A lysine in one of the target's loops brings a positive charge to a largely hydrophobic stretch, with a methionine on one side of it and a phenylalanine on the other. The target is a PAAR domain-containing protein from Cupriavidus, and the binder is an antibody Fv. All structures and binding outcomes here come from computer prediction, and none has been measured in an experiment.

Target sequence: MKSPIRLGDALEYGGQVTSASPTMKFMSRPLARKGDSALCARHGSTTIAEGNGAFPDQDGRPVAMHHHRCACGCRLISSLQNVHIA

Starting design: VH: EVQLVESGGGLVQPGGSLRLSCAASGFTFSIFDIHWVRQAPGKGLEWVASIDNPRGSTYYADSVKGRFTISADTSKNTAYLQMNSLRAEDTAVYYCARDAEDEGDPSGYWGQGTLVTVSS VL: DIQMTQSPSSLSASVGDRVTITCRASQSVFIGLAWYQQKPGKAPKLLIYSASNLQSGVPSRFSGSRSGTDFTLTISSLQPEDFATYYCQQDLSLPWTFGQGTKVEIK

Heavy-chain residues carry the prefix H:, light-chain residues carry L:, and target residues have no prefix. Numbering runs sequentially along each chain.

The lysine is K25, and in the starting model it forms salt bridges with H:D33 and H:D52. The light chain covers the hydrophobic surface around F26 and F55, while CDR-H3 reaches M27, S28 and R6.

## L:S28G and L:F30L

What happens when CDR-L1 takes the smaller side chains of L:S28G and L:F30L? Predicted binding is greatly reduced. The phenylalanine at L:30 lies against M1, P4, F26, F55 and I85, whereas leucine keeps only F55 and I85. Glycine at L:28 hardly reaches F55, and the hydrogen bonds from L:Q27 to the P56 backbone and from L:R66 to the A86 backbone disappear. Lost hydrophobic coverage is a likely cause, though either mutation could be responsible.

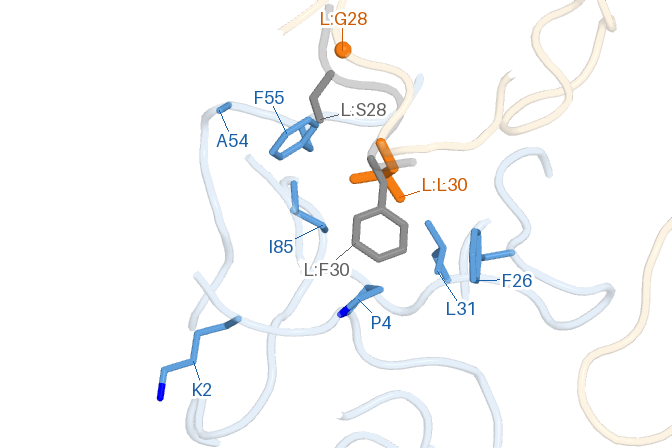
L:F30L and L:S28G near P4, F26, F55 and I85, with old side chains in gray, new ones in orange and target residues in blue. In every panel, a dashed line is a polar contact in that particular model; only those that persist from model to model count as bonds in the text.

## H:D102Y

Can an aromatic ring replace an acid in CDR-H3, as in H:D102Y? Predicted binding is reduced. The aspartate forms a salt bridge with R6, which the uncharged tyrosine cannot do, and the ring only grazes M27. This position appears to need its negative charge.

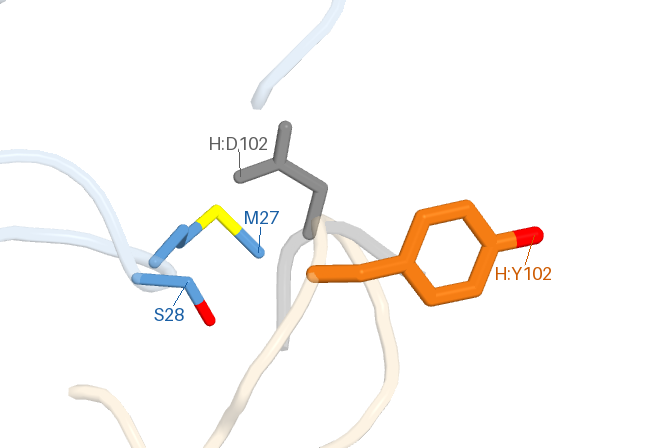
H:D102Y near M27 and S28, with the old binder laid onto the new pose.

## H:D33Y and L:F30V

What comes of pairing H:D33Y in CDR-H1 with L:F30V in CDR-L1? Predicted binding is sharply reduced, and the complex cannot be modelled reliably. Tyrosine removes a charge partner of K25, and valine has far less surface than phenylalanine to offer the patch around F26. Either loss could plausibly be enough.

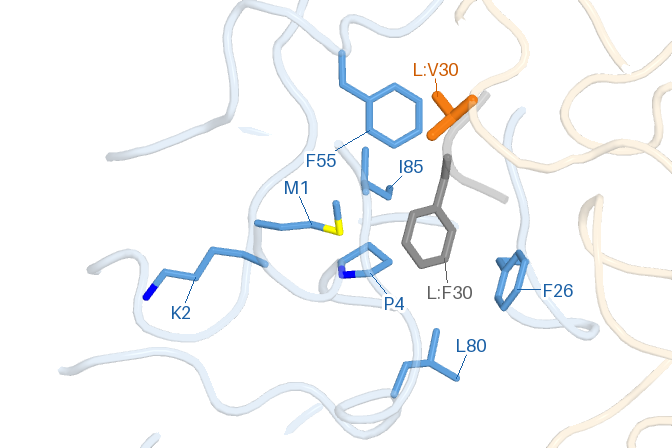
L:F30V with M1, P4, F26, F55 and I85.

## H:G104L and L:S28K

How does the binder respond to H:G104L in CDR-H3 together with L:S28K in CDR-L1? This mutant has much reduced predicted binding and an uncertain placement on the target. H:G104 has no consistent target contact, but a glycine can permit loop shapes that leucine cannot. Lysine at L:28 meanwhile puts a charge where serine rests against F55. Both are possible explanations.

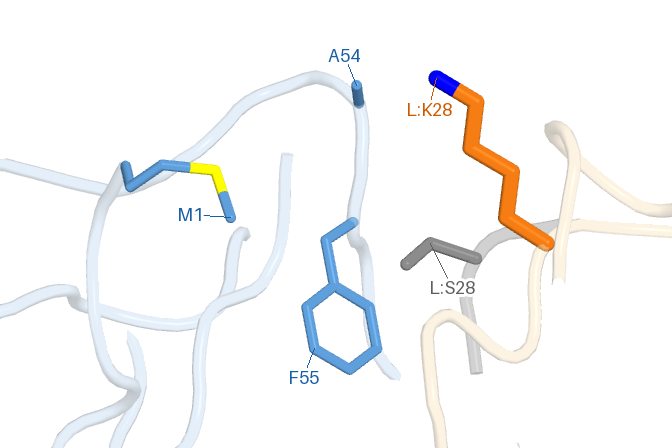
L:S28K with M1, A54 and F55.

## H:E101K and L:S93K

Suppose each CDR3 gains a lysine, through H:E101K and L:S93K: what follows? Again predicted binding is greatly reduced, with no trustworthy model of the complex. The original glutamate just brushes M27 and S28, and the serine touches M24. Added positive charge may be unwelcome at a site that presents R6, K25 and R29.

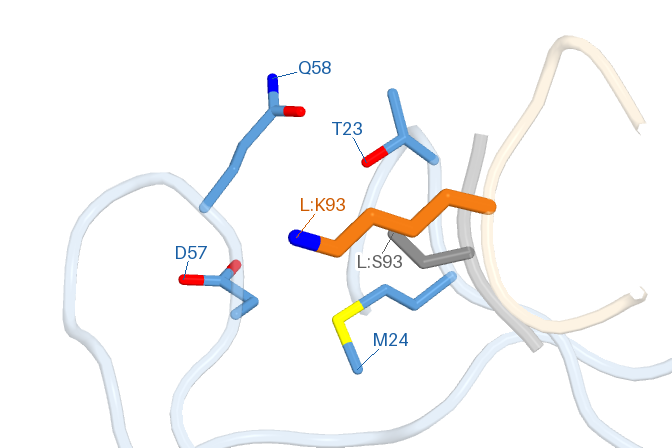
L:S93K with T23, M24, D57 and Q58.

## H:Y59N

What does H:Y59N do in CDR-H2? Predicted binding is essentially unchanged. Tyrosine hydrogen-bonds to the P22 backbone, while the shorter asparagine only skims P22 and T23. The backbone hydrogen bond from H:A100 to S28 also goes, and L:L94 gains contact with T23. The tyrosine's bond seems dispensable, but with nothing gained overall, the starting design stays.

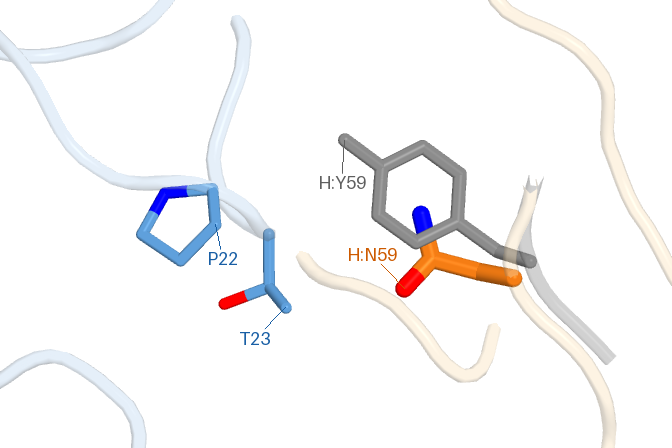
H:Y59N with P22 and T23.

## H:D102E and L:L92I

How much can two conservative mutations, H:D102E in CDR-H3 and L:L92I in CDR-L3, matter? Predicted binding is improved. Glutamate, one carbon longer than aspartate, keeps the salt bridge with R6, adds another with R29 and lies against M27. Isoleucine gives up M24 but retains F26, L31, F55 and the backbone hydrogen bond with K25. Nearby, L:S28 gains a backbone hydrogen bond with A54, and L:R66 trades its bond to A86 for contact with M1.

The acid's longer reach is an attractive explanation, although the mutations are not tested separately. Both are carried forward in the best design so far.

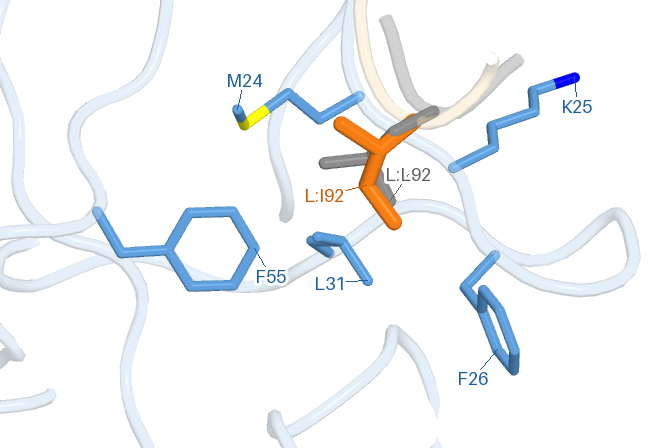
L:L92I with M24, K25, F26, L31 and F55.

## L:L94Y

Does CDR-L3 have a use for the larger side chain of L:L94Y? Predicted binding is far lower than for the best design so far. Tyrosine keeps the backbone hydrogen bond with T23 and presses against T23 and K25, but the leucine's backbone bond to Q58 is gone. So are the L:S28 bond with A54 and the L:Q27 contact with P56. The ring may gain its contacts by shifting the rest of the light chain out of place.

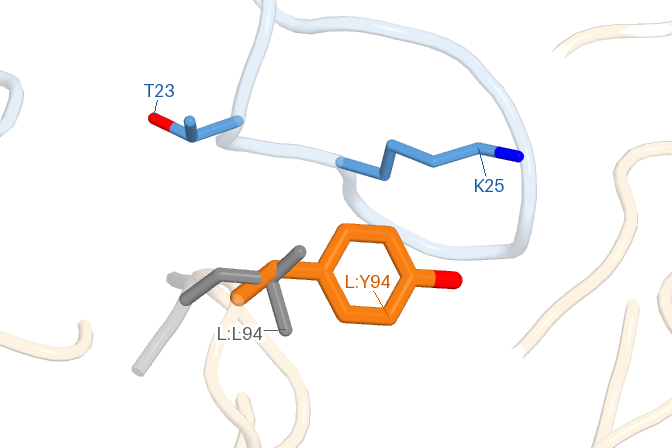
L:L94Y with T23 and K25.

## H:F29S and L:I92L

What if H:F29S in CDR-H1 accompanies L:I92L, a return to the starting leucine? Predicted binding is severely reduced, and no dependable pose emerges. Leucine at L:92 already fits against F26, L31 and F55 in the starting design, so suspicion falls on H:F29S. That phenylalanine has no regular target contact, but in antibodies it usually points inward and supports CDR-H1, a job serine would do poorly.

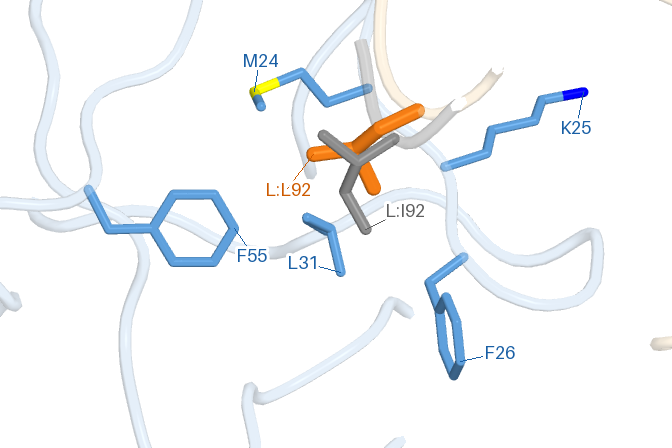
L:I92L with M24, K25, F26, L31 and F55.

## L:S28R and L:L94S

Where do the light-chain mutations L:S28R and L:L94S leave the design? They leave predicted binding greatly reduced and the pose unresolved. Arginine, like the earlier lysine, brings a long, charged side chain to the position beside A54 and F55. Serine removes most of the side chain from the residue whose backbone bonds to T23 and Q58. Their separate effects are unknown.

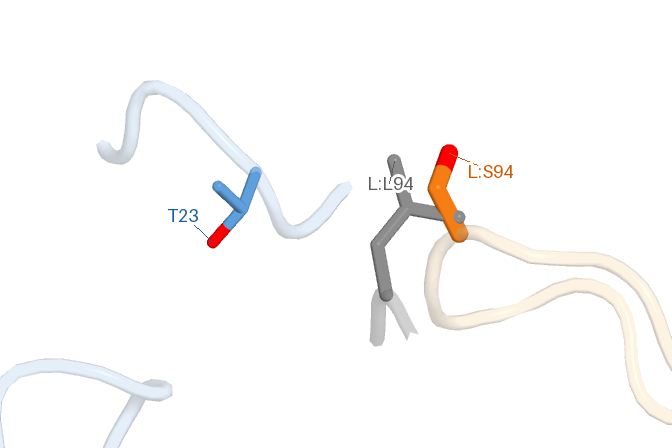
L:L94S with T23.

## L:F30I

Is one hydrophobic residue as good as another when L:F30I is made alone? Predicted binding is drastically reduced, and the binder can no longer be placed with confidence. In the best design so far, the phenylalanine spans M1, S3, P4, F26 and F55. This mutant isolates the position, and it agrees with the leucine and valine mutants: the patch seems to need a broad, flat ring.

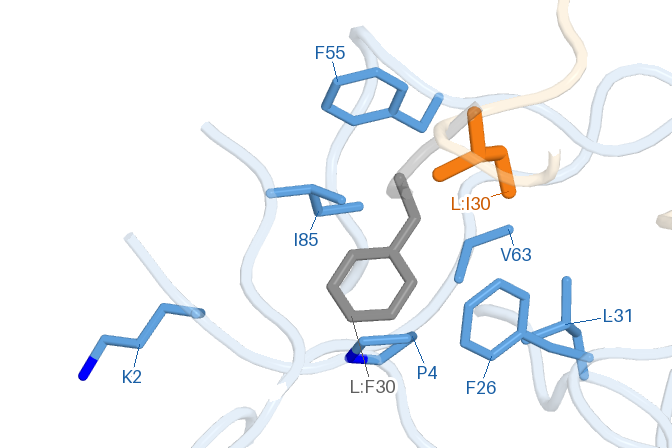
L:F30I with P4, F26, L31, F55 and I85.

## L:S50P

What does a proline bring to CDR-L2 in L:S50P? The mutant shows reduced predicted binding. Proline sits snugly against F26 and M27, which serine scarcely reaches. However, H:E102 loses its salt bridges with R6 and R29, and H:A100 loses its hydrogen bond to S28. The local gain appears to be outweighed by the cost to CDR-H3.

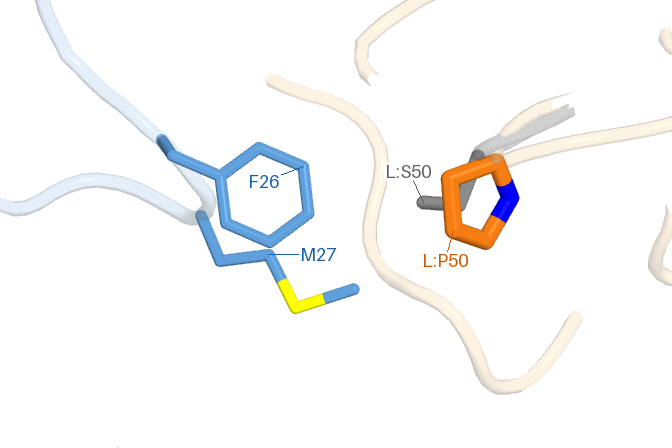
L:S50P with F26 and M27.

## H:R55G and L:L94I

How does H:R55G in CDR-H2 fare alongside L:L94I? Predicted binding is greatly reduced. Glycine removes a positive charge close to K25, which might be expected to help, but offers no contact of its own. Isoleucine keeps the backbone bond with T23 and loses the one to Q58, while L:I92 comes away from F26. Even a leucine isomer may disturb CDR-L3, though the missing arginine could also be the cause.

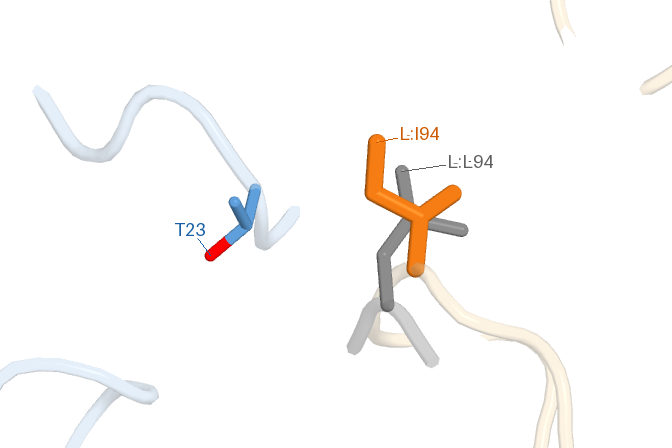
L:L94I with T23.

## L:S50A and L:L94A

And two alanines, L:S50A and L:L94A? Here too, predicted binding is much reduced. Alanine at L:50 makes contact with F26, but alanine at L:94 loses the backbone bonds to T23 and Q58. H:Y59 lets go of P22 and T23, and H:A100 loses its bond to S28. Every substitution tried at L:94 comes with a large drop, suggesting that leucine's shape helps seat this backbone, although only tyrosine is tested alone.

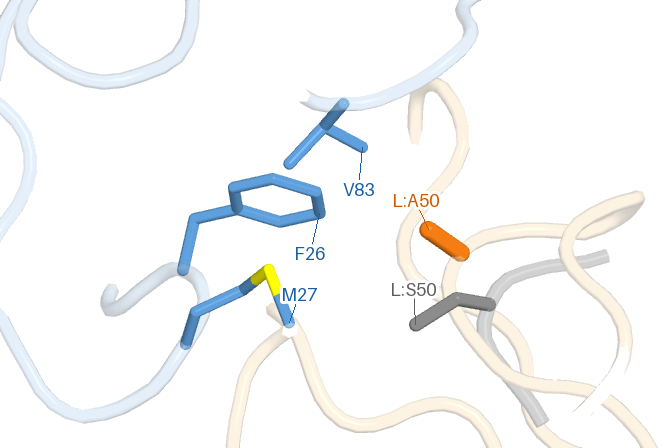
L:S50A with F26, M27 and V83.

## L:G32A and L:S93E

What is the effect of L:G32A in CDR-L1 with L:S93E in CDR-L3? Predicted binding is reduced. Alanine meets F26 more fully than glycine does. Glutamate extends the serine's contact with M24 to T23, D57 and Q58, and hydrogen-bonds to the Q58 backbone, while L:R66 leaves M1. These mostly added contacts do not explain the drop, though placing an acid beside D57 may carry a cost.

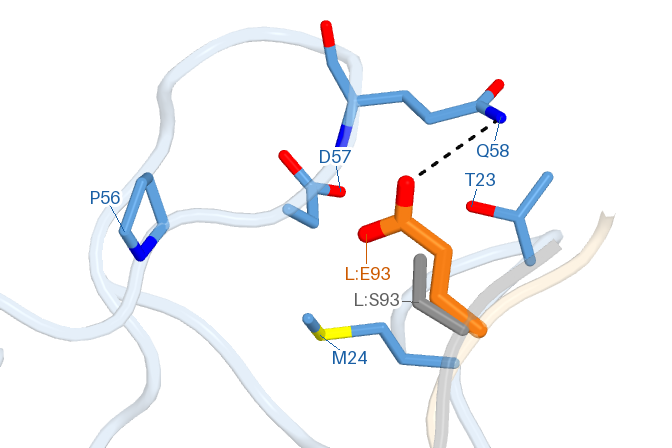
L:S93E with T23, M24, D57 and Q58.

## H:I31D and L:S28F

What happens with H:I31D in CDR-H1 and L:S28F in CDR-L1? This pair improves predicted binding. Phenylalanine at L:28 keeps the serine's contact with F55 and also reaches M1, and L:I92 regains M24. Neither isoleucine nor aspartate at H:31 touches the target consistently. The ring plausibly extends the hydrophobic coverage in a way that glycine, lysine and arginine cannot, but the new acid could also help at a distance near this basic site. Both mutations join the best design so far.

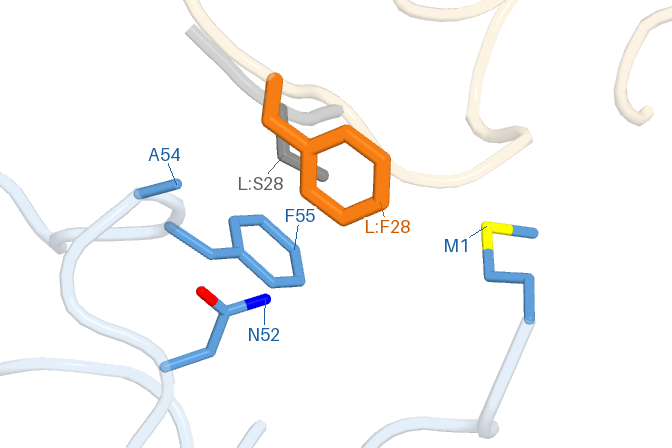
L:S28F with M1, N52, A54 and F55.

## L:P95L

What follows when CDR-L3 exchanges its proline for leucine in L:P95L? Predicted binding is improved. The proline has no steady contact, and the leucine only brushes T23. The larger change is in the heavy chain, where H:R55 now hydrogen-bonds to the backbones of S21 and P22 and rests against P22. L:I31 leaves I85, and L:I92 leaves M24. Releasing the proline's constraint may let the binder settle differently, and the mutation is kept.

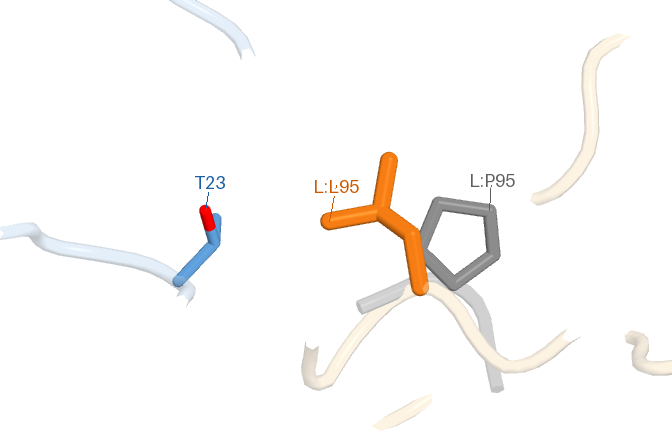
L:P95L with T23.

## H:R55K and L:G32F

What do H:R55K in CDR-H2 and L:G32F in CDR-L1 do together? Predicted binding is steeply reduced, with no reliable pose. Lysine keeps the positive charge near K25 but lacks the guanidinium group that lets arginine bond to several backbone atoms at once, as it does at S21 and P22. Phenylalanine adds great bulk where glycine just touches F26, and even alanine there belongs to a mutant with reduced predicted binding. Either could be responsible, and neither is kept.

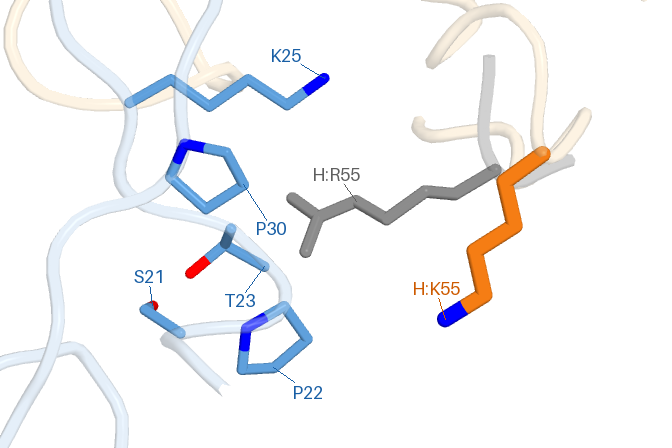
H:R55K with S21, P22, T23, K25 and P30.

## What this target wants

The best design overall carries H:I31D, H:D102E, L:S28F, L:L92I and L:P95L. Its predicted binding is greatly improved over the start, and its interface is modelled with confidence.

Final design: VH: EVQLVESGGGLVQPGGSLRLSCAASGFTFSDFDIHWVRQAPGKGLEWVASIDNPRGSTYYADSVKGRFTISADTSKNTAYLQMNSLRAEDTAVYYCARDAEEEGDPSGYWGQGTLVTVSS VL: DIQMTQSPSSLSASVGDRVTITCRASQFVFIGLAWYQQKPGKAPKLLIYSASNLQSGVPSRFSGSRSGTDFTLTISSLQPEDFATYYCQQDISLLWTFGQGTKVEIK

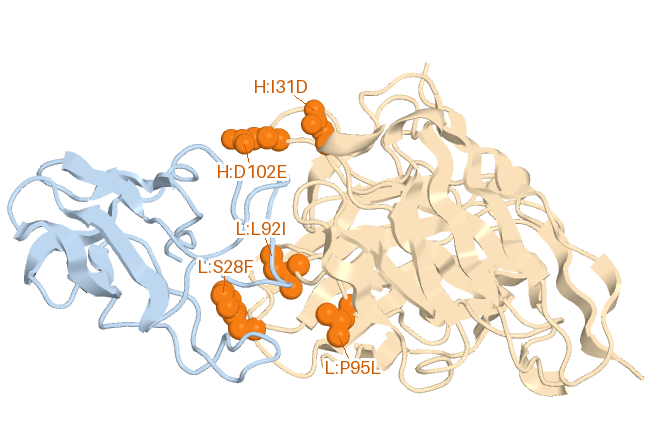
The whole final complex, with the target in pale blue, the binder in pale orange and the side chains that differ from the start as orange spheres.

The predictions favor a light chain that covers the hydrophobic patch formed by M1, P4, F26, L31, F55 and I85. Phenylalanine at L:30 has the clearest support. Another phenylalanine at L:28 and isoleucine at L:92 accompany gains, though each arrives with a partner mutation. CDR-L3 also pairs its backbone with T23 and K25, and does best with leucine at both L:94 and L:95.

On the heavy chain, the predictions favor acids facing the target's basic residues: H:D33 and H:D52 at K25, and glutamate at H:102 reaching R6 and R29. H:R55 bonds to the backbone of S21 and P22 despite the like charge nearby, while H:Y59 is more forgiving.

They argue against smaller aliphatic residues at L:30, replacing L:L94, losing the acid at H:102 and putting proline at L:50. Less directly, they discourage added positive charge, extra bulk at L:32, and changes to likely loop supports such as H:F29 and H:G104. A new contact appears to be worth having only when it leaves the hydrophobic coverage, salt bridges and backbone pairing in place.